Design review of a minibinder against a bacterial VOC domain-containing protein

The target is a bacterial VOC domain-containing protein, or possibly one domain of it: MAEGRVLGIGGMFIRSSDPARLAAWYRDHLGIAATQSGQPTPDGEWVWMQDAGPTVFAAFQDTSDYWQADRQVMLNLRVEGLDVLVARLGAAGVEATHREEMEGVGRFARIMDCDGNPLELWEPG

The starting design is a 65-residue minibinder: MSPEEKKEIQRRTDRLYKQIPFLMLMIVEGKVGPELLLKVVKEYSKVAPPKLAESRREEVERFLQ

The predicted pose of the binder on its target:
Amino acid sequence: MAEGRVLGIGGMFIRSSDPARLAAWYRDHLGIAATQSGQPTPDGEWVWMQDAGPTVFAAFQDTSDYWQADRQVMLNLRVEGLDVLVARLGAAGVEATHREEMEGVGRFARIMDCDGNPLELWEPG
Amino acid sequence: MSPEEKKEIQRRTDRLYKQIPFLMLMIVEGKVGPELLLKVVKEYSKVAPPKLAESRREEVERFLQ
Repeated sequence: MAEGRVLGIGGMFIRSSDPARLAAWYRDHLGIAATQSGQPTPDGEWVWMQDAGPTVFAAFQDTSDYWQADRQVMLNLRVEGLDVLVARLGAAGVEATHREEMEGVGRFARIMDCDGNPLELWEPG
Repeated sequence: MSPEEKKEIQRRTDRLYKQIPFLMLMIVEGKVGPELLLKVVKEYSKVAPPKLAESRREEVERFLQ
């Protein structure tokens, strides 16, 4: 008998003063398909079908400043080719302002989207 | 303790706190062994508030059993 259960994250919803602009930013810089952008990705995708992989769900103390305190969450995106991705983002004016390596885990880079939301890029080790 | 030293301790504490669930994930994926997780928990316990350190240590012990 099937029981009710959570399968995974089905979406992320972000408030924006210009949702089409925000959606286009994710499409153009991260290759994330977003229908509100009005265009598919360069690869012709209209919807984001993410690759399977591990996900961390964790809560920090509300006194932490590990990301901007006025943002309730920080999205972590699993990536490959982090150095190439960061270089491409930088050439497009999207600065990676924080880089880390965590033994046993992999490498991280921090960026912000066009609305100032913090994003973390994680290349598993 | 100077403001710079307090900031550095907080950064280290947050990094260790973050590293623990990622290592648990990597252990489940079969990519790392438990030794590094135990080391990181020990380091976290040196800098974290005692109640938080105890809670994380107990959780990790149950996870590894």

Every structure and verdict here comes from computed predictions of the interface, with no affinity measured.

Trial 1 applies Lys7Met, Leu25Asp and Glu29Ile to the binder's first helix and is predicted to destabilize the complex greatly. Originally, Lys7 pairs with target Asp65, Leu25 rests against target Pro54, Val56 and Trp122, and Glu29 also meets Pro54. The variant cannot be placed reliably, perhaps partly because aspartate brings charge to a nonpolar patch. The starting design remains the incumbent.

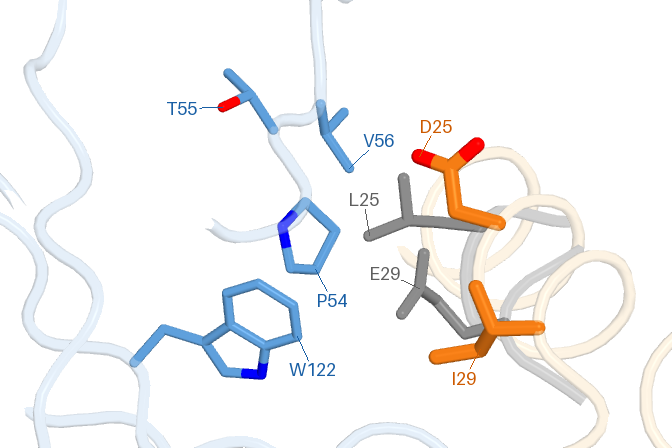
Leu25Asp and Glu29Ile laid onto the earlier pose, with old side chains gray, new ones orange, and target Pro54, Val56 and Trp122 blue. Only one of the repeated predictions is pictured each time, with dashes for its possible hydrogen bonds; the description keeps to bonds found in a majority of the models.

Trial 2 combines Asp14Asn, Gln19His and Phe22Tyr, for a large predicted loss. The incumbent's Asp14 hydrogen-bonds to target Ser64, Gln19 bonds to the backbone of target Glu103, and Phe22 nestles among target Val56, Val105, Phe108 and Trp122. Burying a tyrosine hydroxyl there could be costly, but no dependable structure emerges to show it.

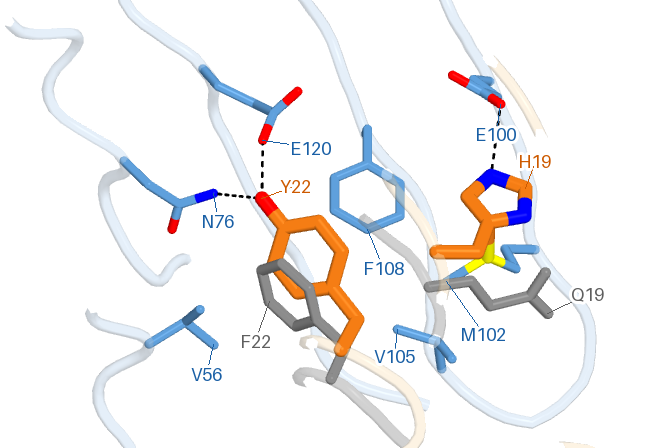
Phe22Tyr and Gln19His with target Val56, Met102, Val105 and Phe108.

With Gln10Gly, Leu25His and Leu52Ile in trial 3, computed binding goes down. His25 gains a hydrogen bond to the backbone of target Thr55, but both it and binder Met26 lose target Trp122. Ile52, in the third helix, only grazes target Gln61, and glycine may also loosen the first helix.

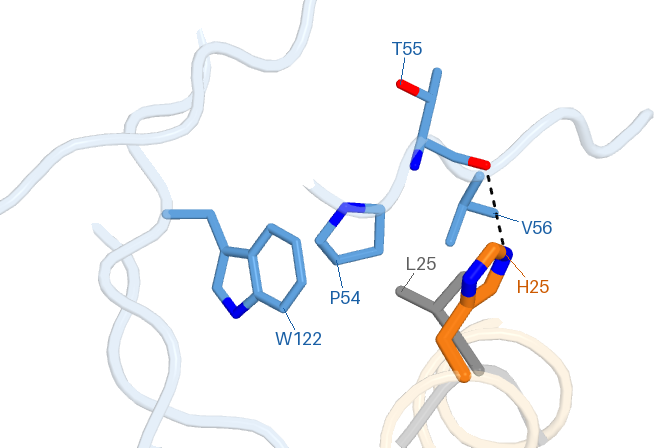
Leu25His with target Pro54, Thr55, Val56 and Trp122.

Trial 4, Gln19Trp with Pro21Val, is predicted to strengthen binding. Trp19 keeps the contact with target Met102 and the backbone bond to Glu103, and now also lies against Glu103. Val21 reaches target Ala58 as well as Val56, while binder Arg11 gains a salt bridge to target Asp65. Broader packing and removal of a mid-helix proline could both contribute. Both edits are carried forward.

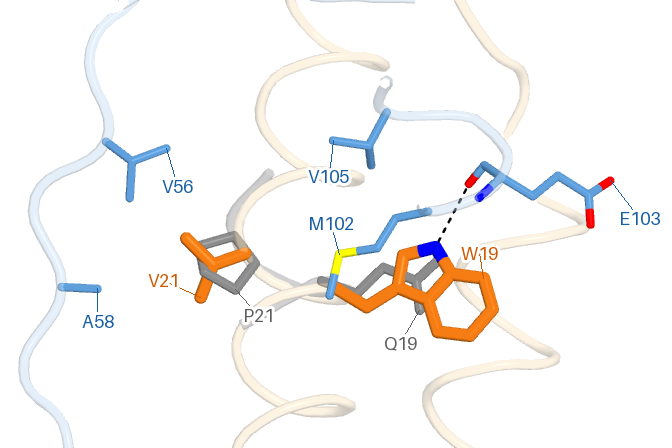
Gln19Trp and Pro21Val with target Val56, Ala58, Met102 and Glu103.

Trial 5 pairs Lys18Leu with Leu36Tyr, and predicted binding is much weaker. The incumbent's Lys18 forms salt bridges with target Glu100 and Glu120 and a hydrogen bond with Tyr66, none of which a leucine side chain can supply. Leu36, in the second helix, touches target Glu103. The variant's placement is too uncertain to reveal new contacts.

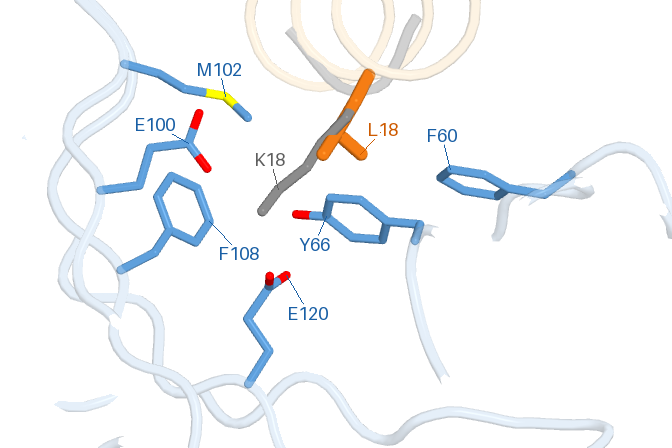
Lys18Leu with target Tyr66, Glu100 and Glu120.

In trial 6, Gln10Glu, Lys18Ile and Leu36Lys give a predicted loss. Ile18 sits against target Phe60 and Tyr66 but gives up lysine's salt bridges and hydrogen bond. New links from Glu10 to target Thr63 and from Lys36 to target Glu103 apparently do not compensate.

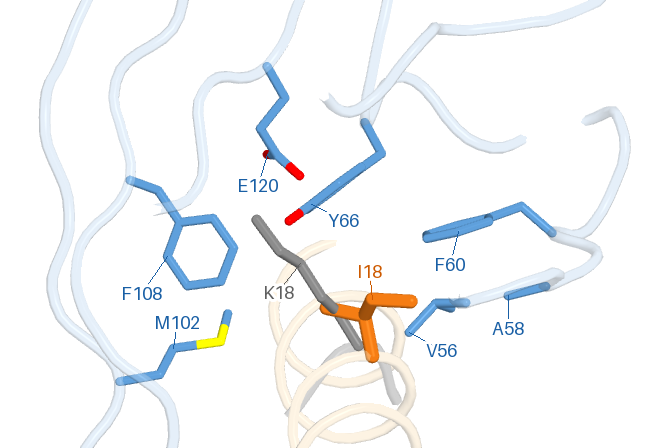
Lys18Ile with target Phe60, Tyr66 and Glu120.

Trial 7 introduces Arg15Lys, Leu23Met and Leu36Gln and is predicted to weaken binding. Lys15 loses arginine's salt bridge to target Glu100, suggesting that reach matters as well as charge. Met23 leaves target Gly104 and Val105 for Met102, and both Gln36 and binder Trp19 lose their hold on target Glu103.

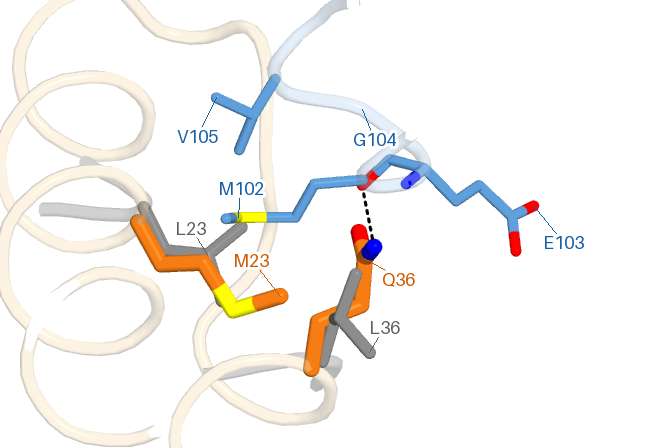
Leu23Met and Leu36Gln with target Met102, Glu103, Gly104 and Val105.

After Trp19Ile and Glu29Gln in trial 8, computed binding goes down. Ile19 retains target Met102 but loses the packing and backbone bond at Glu103, and binder Lys18 loses its bridge to target Glu100. Gln29 still meets target Pro54, so the visible changes point tentatively to the smaller side chain at position 19.

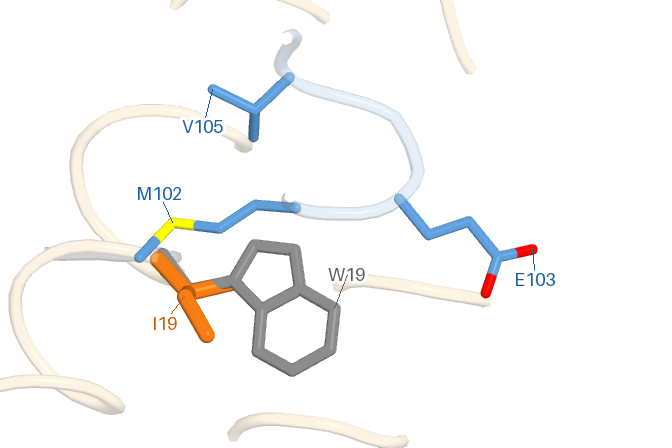
Trp19Ile with target Met102, Glu103 and Val105.

Trial 9, Met26Phe with Glu29Leu, brings a large predicted loss. Phe26 adds target Gly104 to methionine's contacts with Val105 and Trp122, and Leu29 stays on target Pro54. Farther away, binder Arg11 loses its salt bridge, Trp19 loses its backbone bond, and Asp14 changes partners. The rigid ring may shift the whole helix.

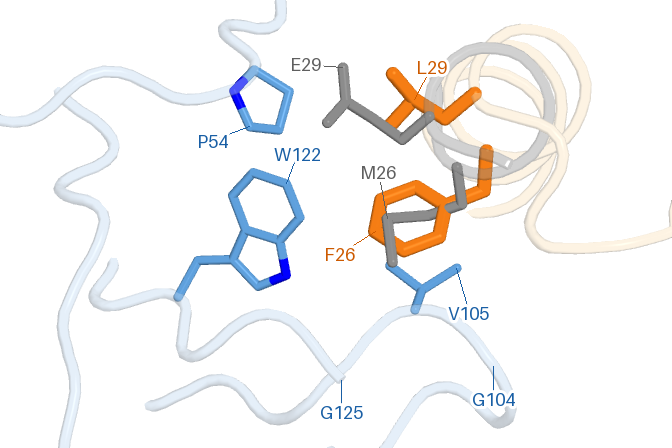
Met26Phe and Glu29Leu with target Pro54, Gly104, Val105 and Trp122.

Trial 10 makes Phe22Met, Leu25Ala and Met26Glu, leaving predicted binding about unchanged. Met22 reaches the same hydrophobic target residues as phenylalanine, Ala25 only brushes target Pro54 and Val56, and Glu26 keeps target Trp122 but not Val105. Position 22 thus seems able to work without an aromatic ring. The incumbent stays.

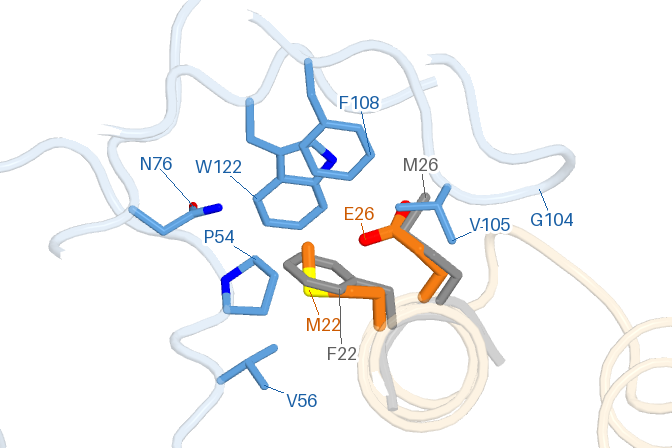
Phe22Met and Met26Glu with target Val56, Val105, Phe108 and Trp122.

Arg11Leu, Asp14Thr and Leu25Phe, in trial 11, are predicted to destabilize the complex severely. They remove the charge that pairs with target Asp65, alter the hydrogen-bond partner of target Ser64, and add bulk beside target Pro54, Val56 and Trp122. No trustworthy bound arrangement results, so the cause remains open.

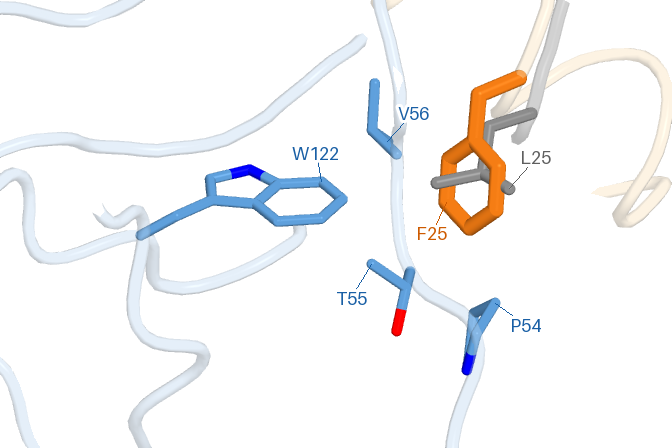
Leu25Phe with target Pro54, Val56 and Trp122.

Trial 12 tests Tyr17Arg and Glu29Phe, and computed binding falls sharply. The incumbent's Tyr17 lies along target Ala58, Ala59 and Phe60 and hydrogen-bonds to the Ala59 backbone. Arginine may suit this nonpolar loop poorly, or Phe29 may crowd target Pro54, but the variant has no reliable placement to inspect.

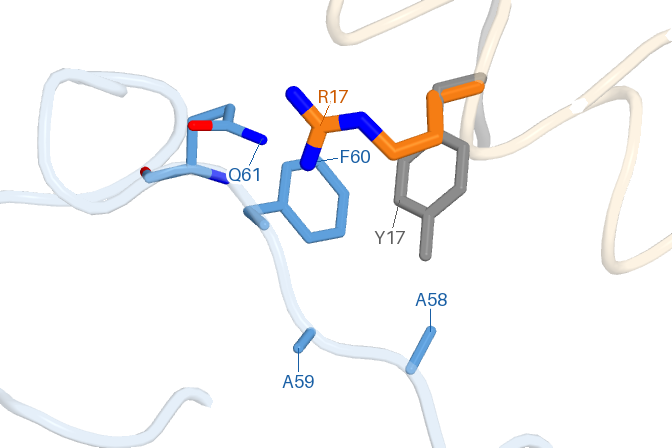
Tyr17Arg laid onto the earlier pose, with target Ala58, Ala59 and Phe60.

Trial 13 makes Thr13Val, Val21Phe and Val40Ala, for a predicted gain. Phe21 keeps valine's contacts with target Val56 and Ala58 and extends to Phe60, although binder Trp19 no longer lies against target Glu103 and Leu25 leaves target Trp122. The added aromatic packing is a plausible cause, though Val13 and Ala40, which make no lasting target contact, could act indirectly. This design becomes the incumbent.

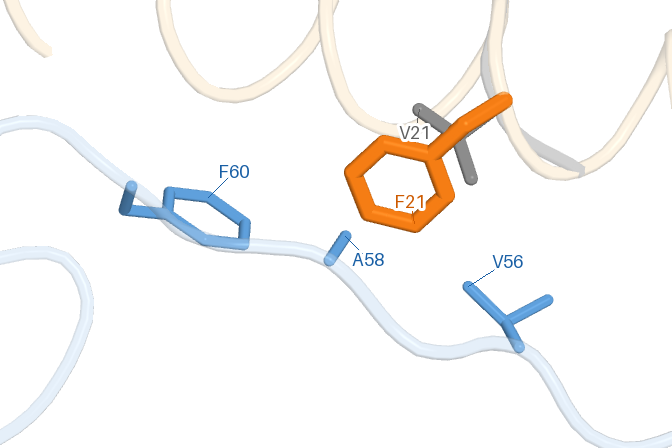
Val21Phe with target Val56, Ala58 and Phe60.

In trial 14, Arg12Lys, Lys18Arg and Leu25Val are predicted to stabilize the complex. Arg18 keeps the bonds to target Tyr66 and Glu120, adds a salt bridge to Glu100, and trades contact with Phe108 for Phe60. Its broad, flat guanidinium group probably suits this mix of acids and aromatic rings. Val25 touches only target Pro54, and Lys12 stays off the interface. All three edits are kept.

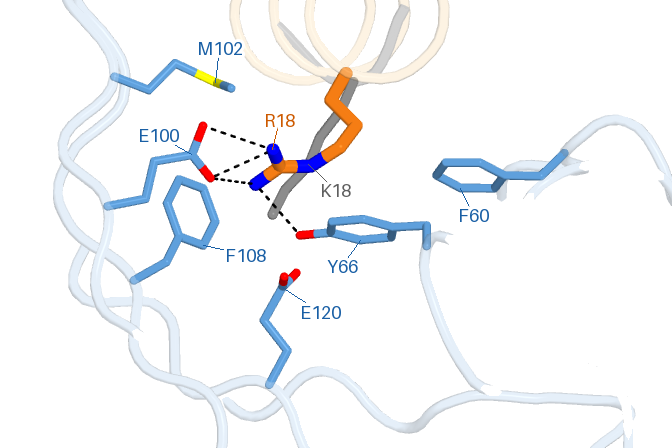
Lys18Arg with target Phe60, Tyr66, Glu100 and Glu120.

Trial 15 applies Arg18Lys, Trp19Glu and Phe21Val, and predicted binding is weaker. Lys18 still bridges both target glutamates, but positions 18 and 21 both lose target Phe60, and Val21 also loses Val56. Glu19 drops the backbone bond to target Glu103 and brings negative charge near an acidic stretch, which may add to the cost.

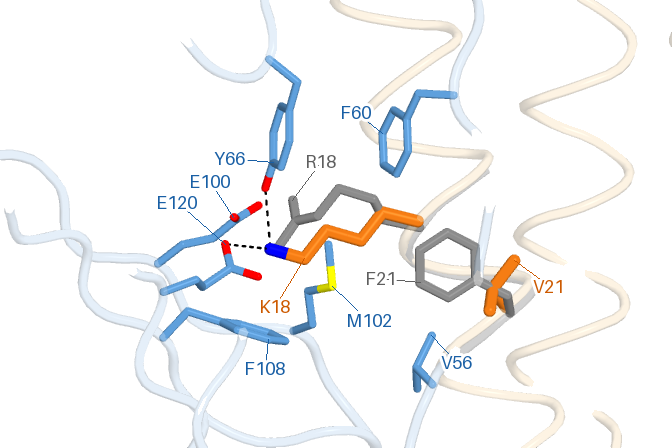
Arg18Lys and Phe21Val with target Val56, Phe60, Tyr66 and Glu120.

Trial 16 combines Lys7Arg, Arg15Tyr and Trp19Asp, producing a large predicted loss. Tyr15 touches target Tyr66 and Glu100 without arginine's salt bridge, Asp19 loses the backbone bond to target Glu103, and binder Arg18 loses target Met102 and Glu120. Arg7 makes no persistent contact. A less positive helix face probably matches this acidic surface poorly.

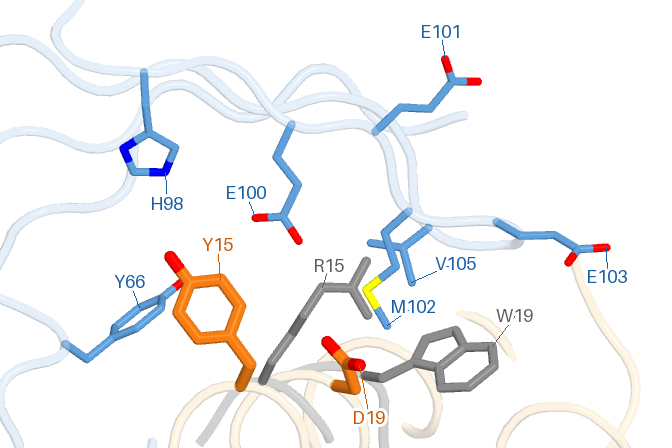
Arg15Tyr and Trp19Asp with target Tyr66, Glu100, Met102 and Glu103.

With Leu23Phe and Val25Ala in trial 17, computed binding goes down steeply. Phe23 still meets target Gly104 and Val105, and Ala25 still meets target Pro54. Only the contact between Val32, in a binder loop, and target Gly104 disappears, so the contacts do not explain a drop this large.

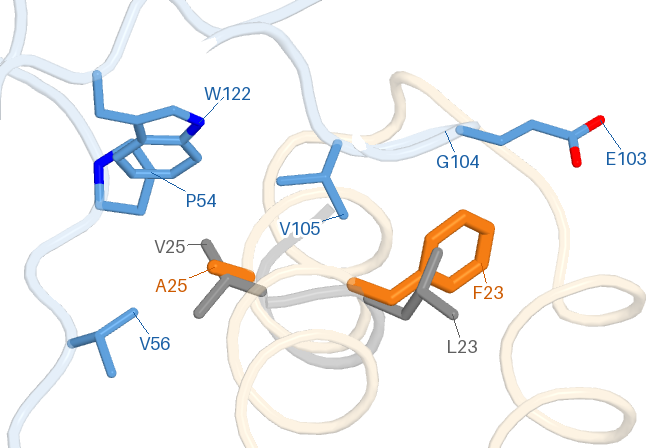
Leu23Phe and Val25Ala with target Pro54, Gly104 and Val105.

Trial 18 restores three starting residues through Arg18Lys, Trp19Gln and Ala40Val, and is predicted to weaken binding. Lys18 regains target Phe108 but loses Phe60 and the Glu100 bridge. Gln19 keeps tryptophan's partners with a smaller surface, and Val40 stays clear of the target. This is consistent with a preference for Arg18, Trp19 or both.

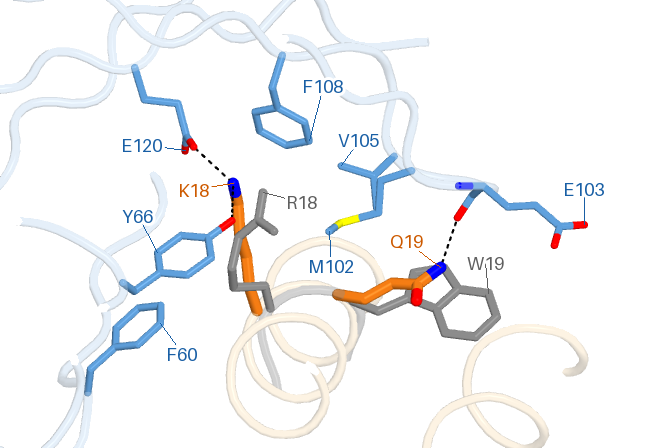
Arg18Lys and Trp19Gln with target Phe60, Tyr66, Met102 and Glu103.

Trial 19 introduces Arg18Tyr, Met26Gln and Glu29Leu, and predicted binding is far weaker. Tyr18 hydrogen-bonds to target Ser64 and the Tyr66 backbone but forfeits both salt bridges, while binder Asp14 loses target Phe60 and Ser64. Gln26 exchanges target Trp122 for backbone bonds to Gly104 and Val105, and Leu29 remains on target Pro54. The new hydrogen bonds seem a poor substitute for the lost charge pairing and packing.

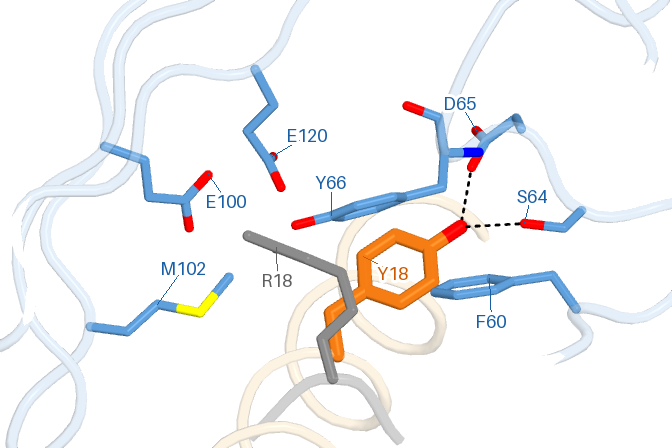
Arg18Tyr with target Phe60, Ser64, Tyr66, Glu100 and Glu120.

The best design overall is the incumbent from trial 14: MSPEEKKEIQRKVDRLYRWIFFLMVMIVEGKVGPELLLKAVKEYSKVAPPKLAESRREEVERFLQ

It differs from the start by Arg12Lys, Thr13Val, Lys18Arg, Gln19Trp, Pro21Phe, Leu25Val and Val40Ala. Its predicted binding is far stronger, and its interface is modelled with confidence.

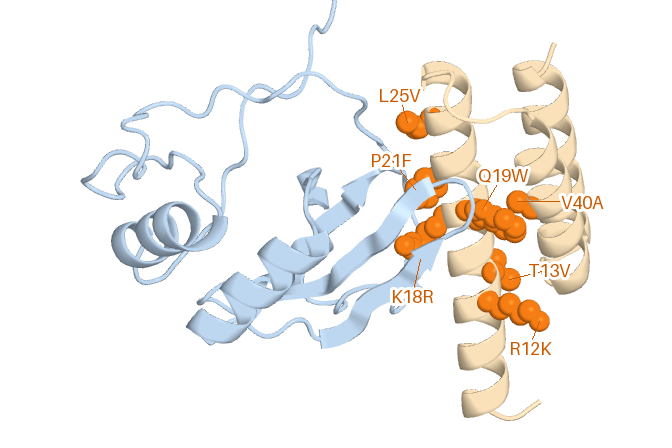
The final complex, with the target pale blue, the binder pale orange and side chains that differ from the start as orange spheres.

For this target, the predictions favor an interface carried mainly by one helix, with positive charge facing the target's acids. Binder Arg11 pairs with target Asp65, Arg15 with target Glu100, and Arg18 with target Glu100 and Glu120. Arginine appears preferable to lysine at positions 15 and 18, and every trial with an uncharged residue at 18 gives a predicted loss.

Beside these charges, the predictions favor large aromatic or nonpolar side chains: Tyr17 and Phe21 around target Phe60, Trp19 on target Met102, and Phe22 among target Val56, Val105, Phe108 and Trp122, where methionine also seems acceptable. Moderate size appears to suit the next stretch of the binder, with leucine at 23, valine or leucine at 25, and methionine at 26.

The predictions argue against acidic residues at binder position 19, added rings at 23, 25 or 26, and replacing Asp14, Glu29 or Leu36. Because every trial changes several residues, each of these preferences is an inference from edits made together.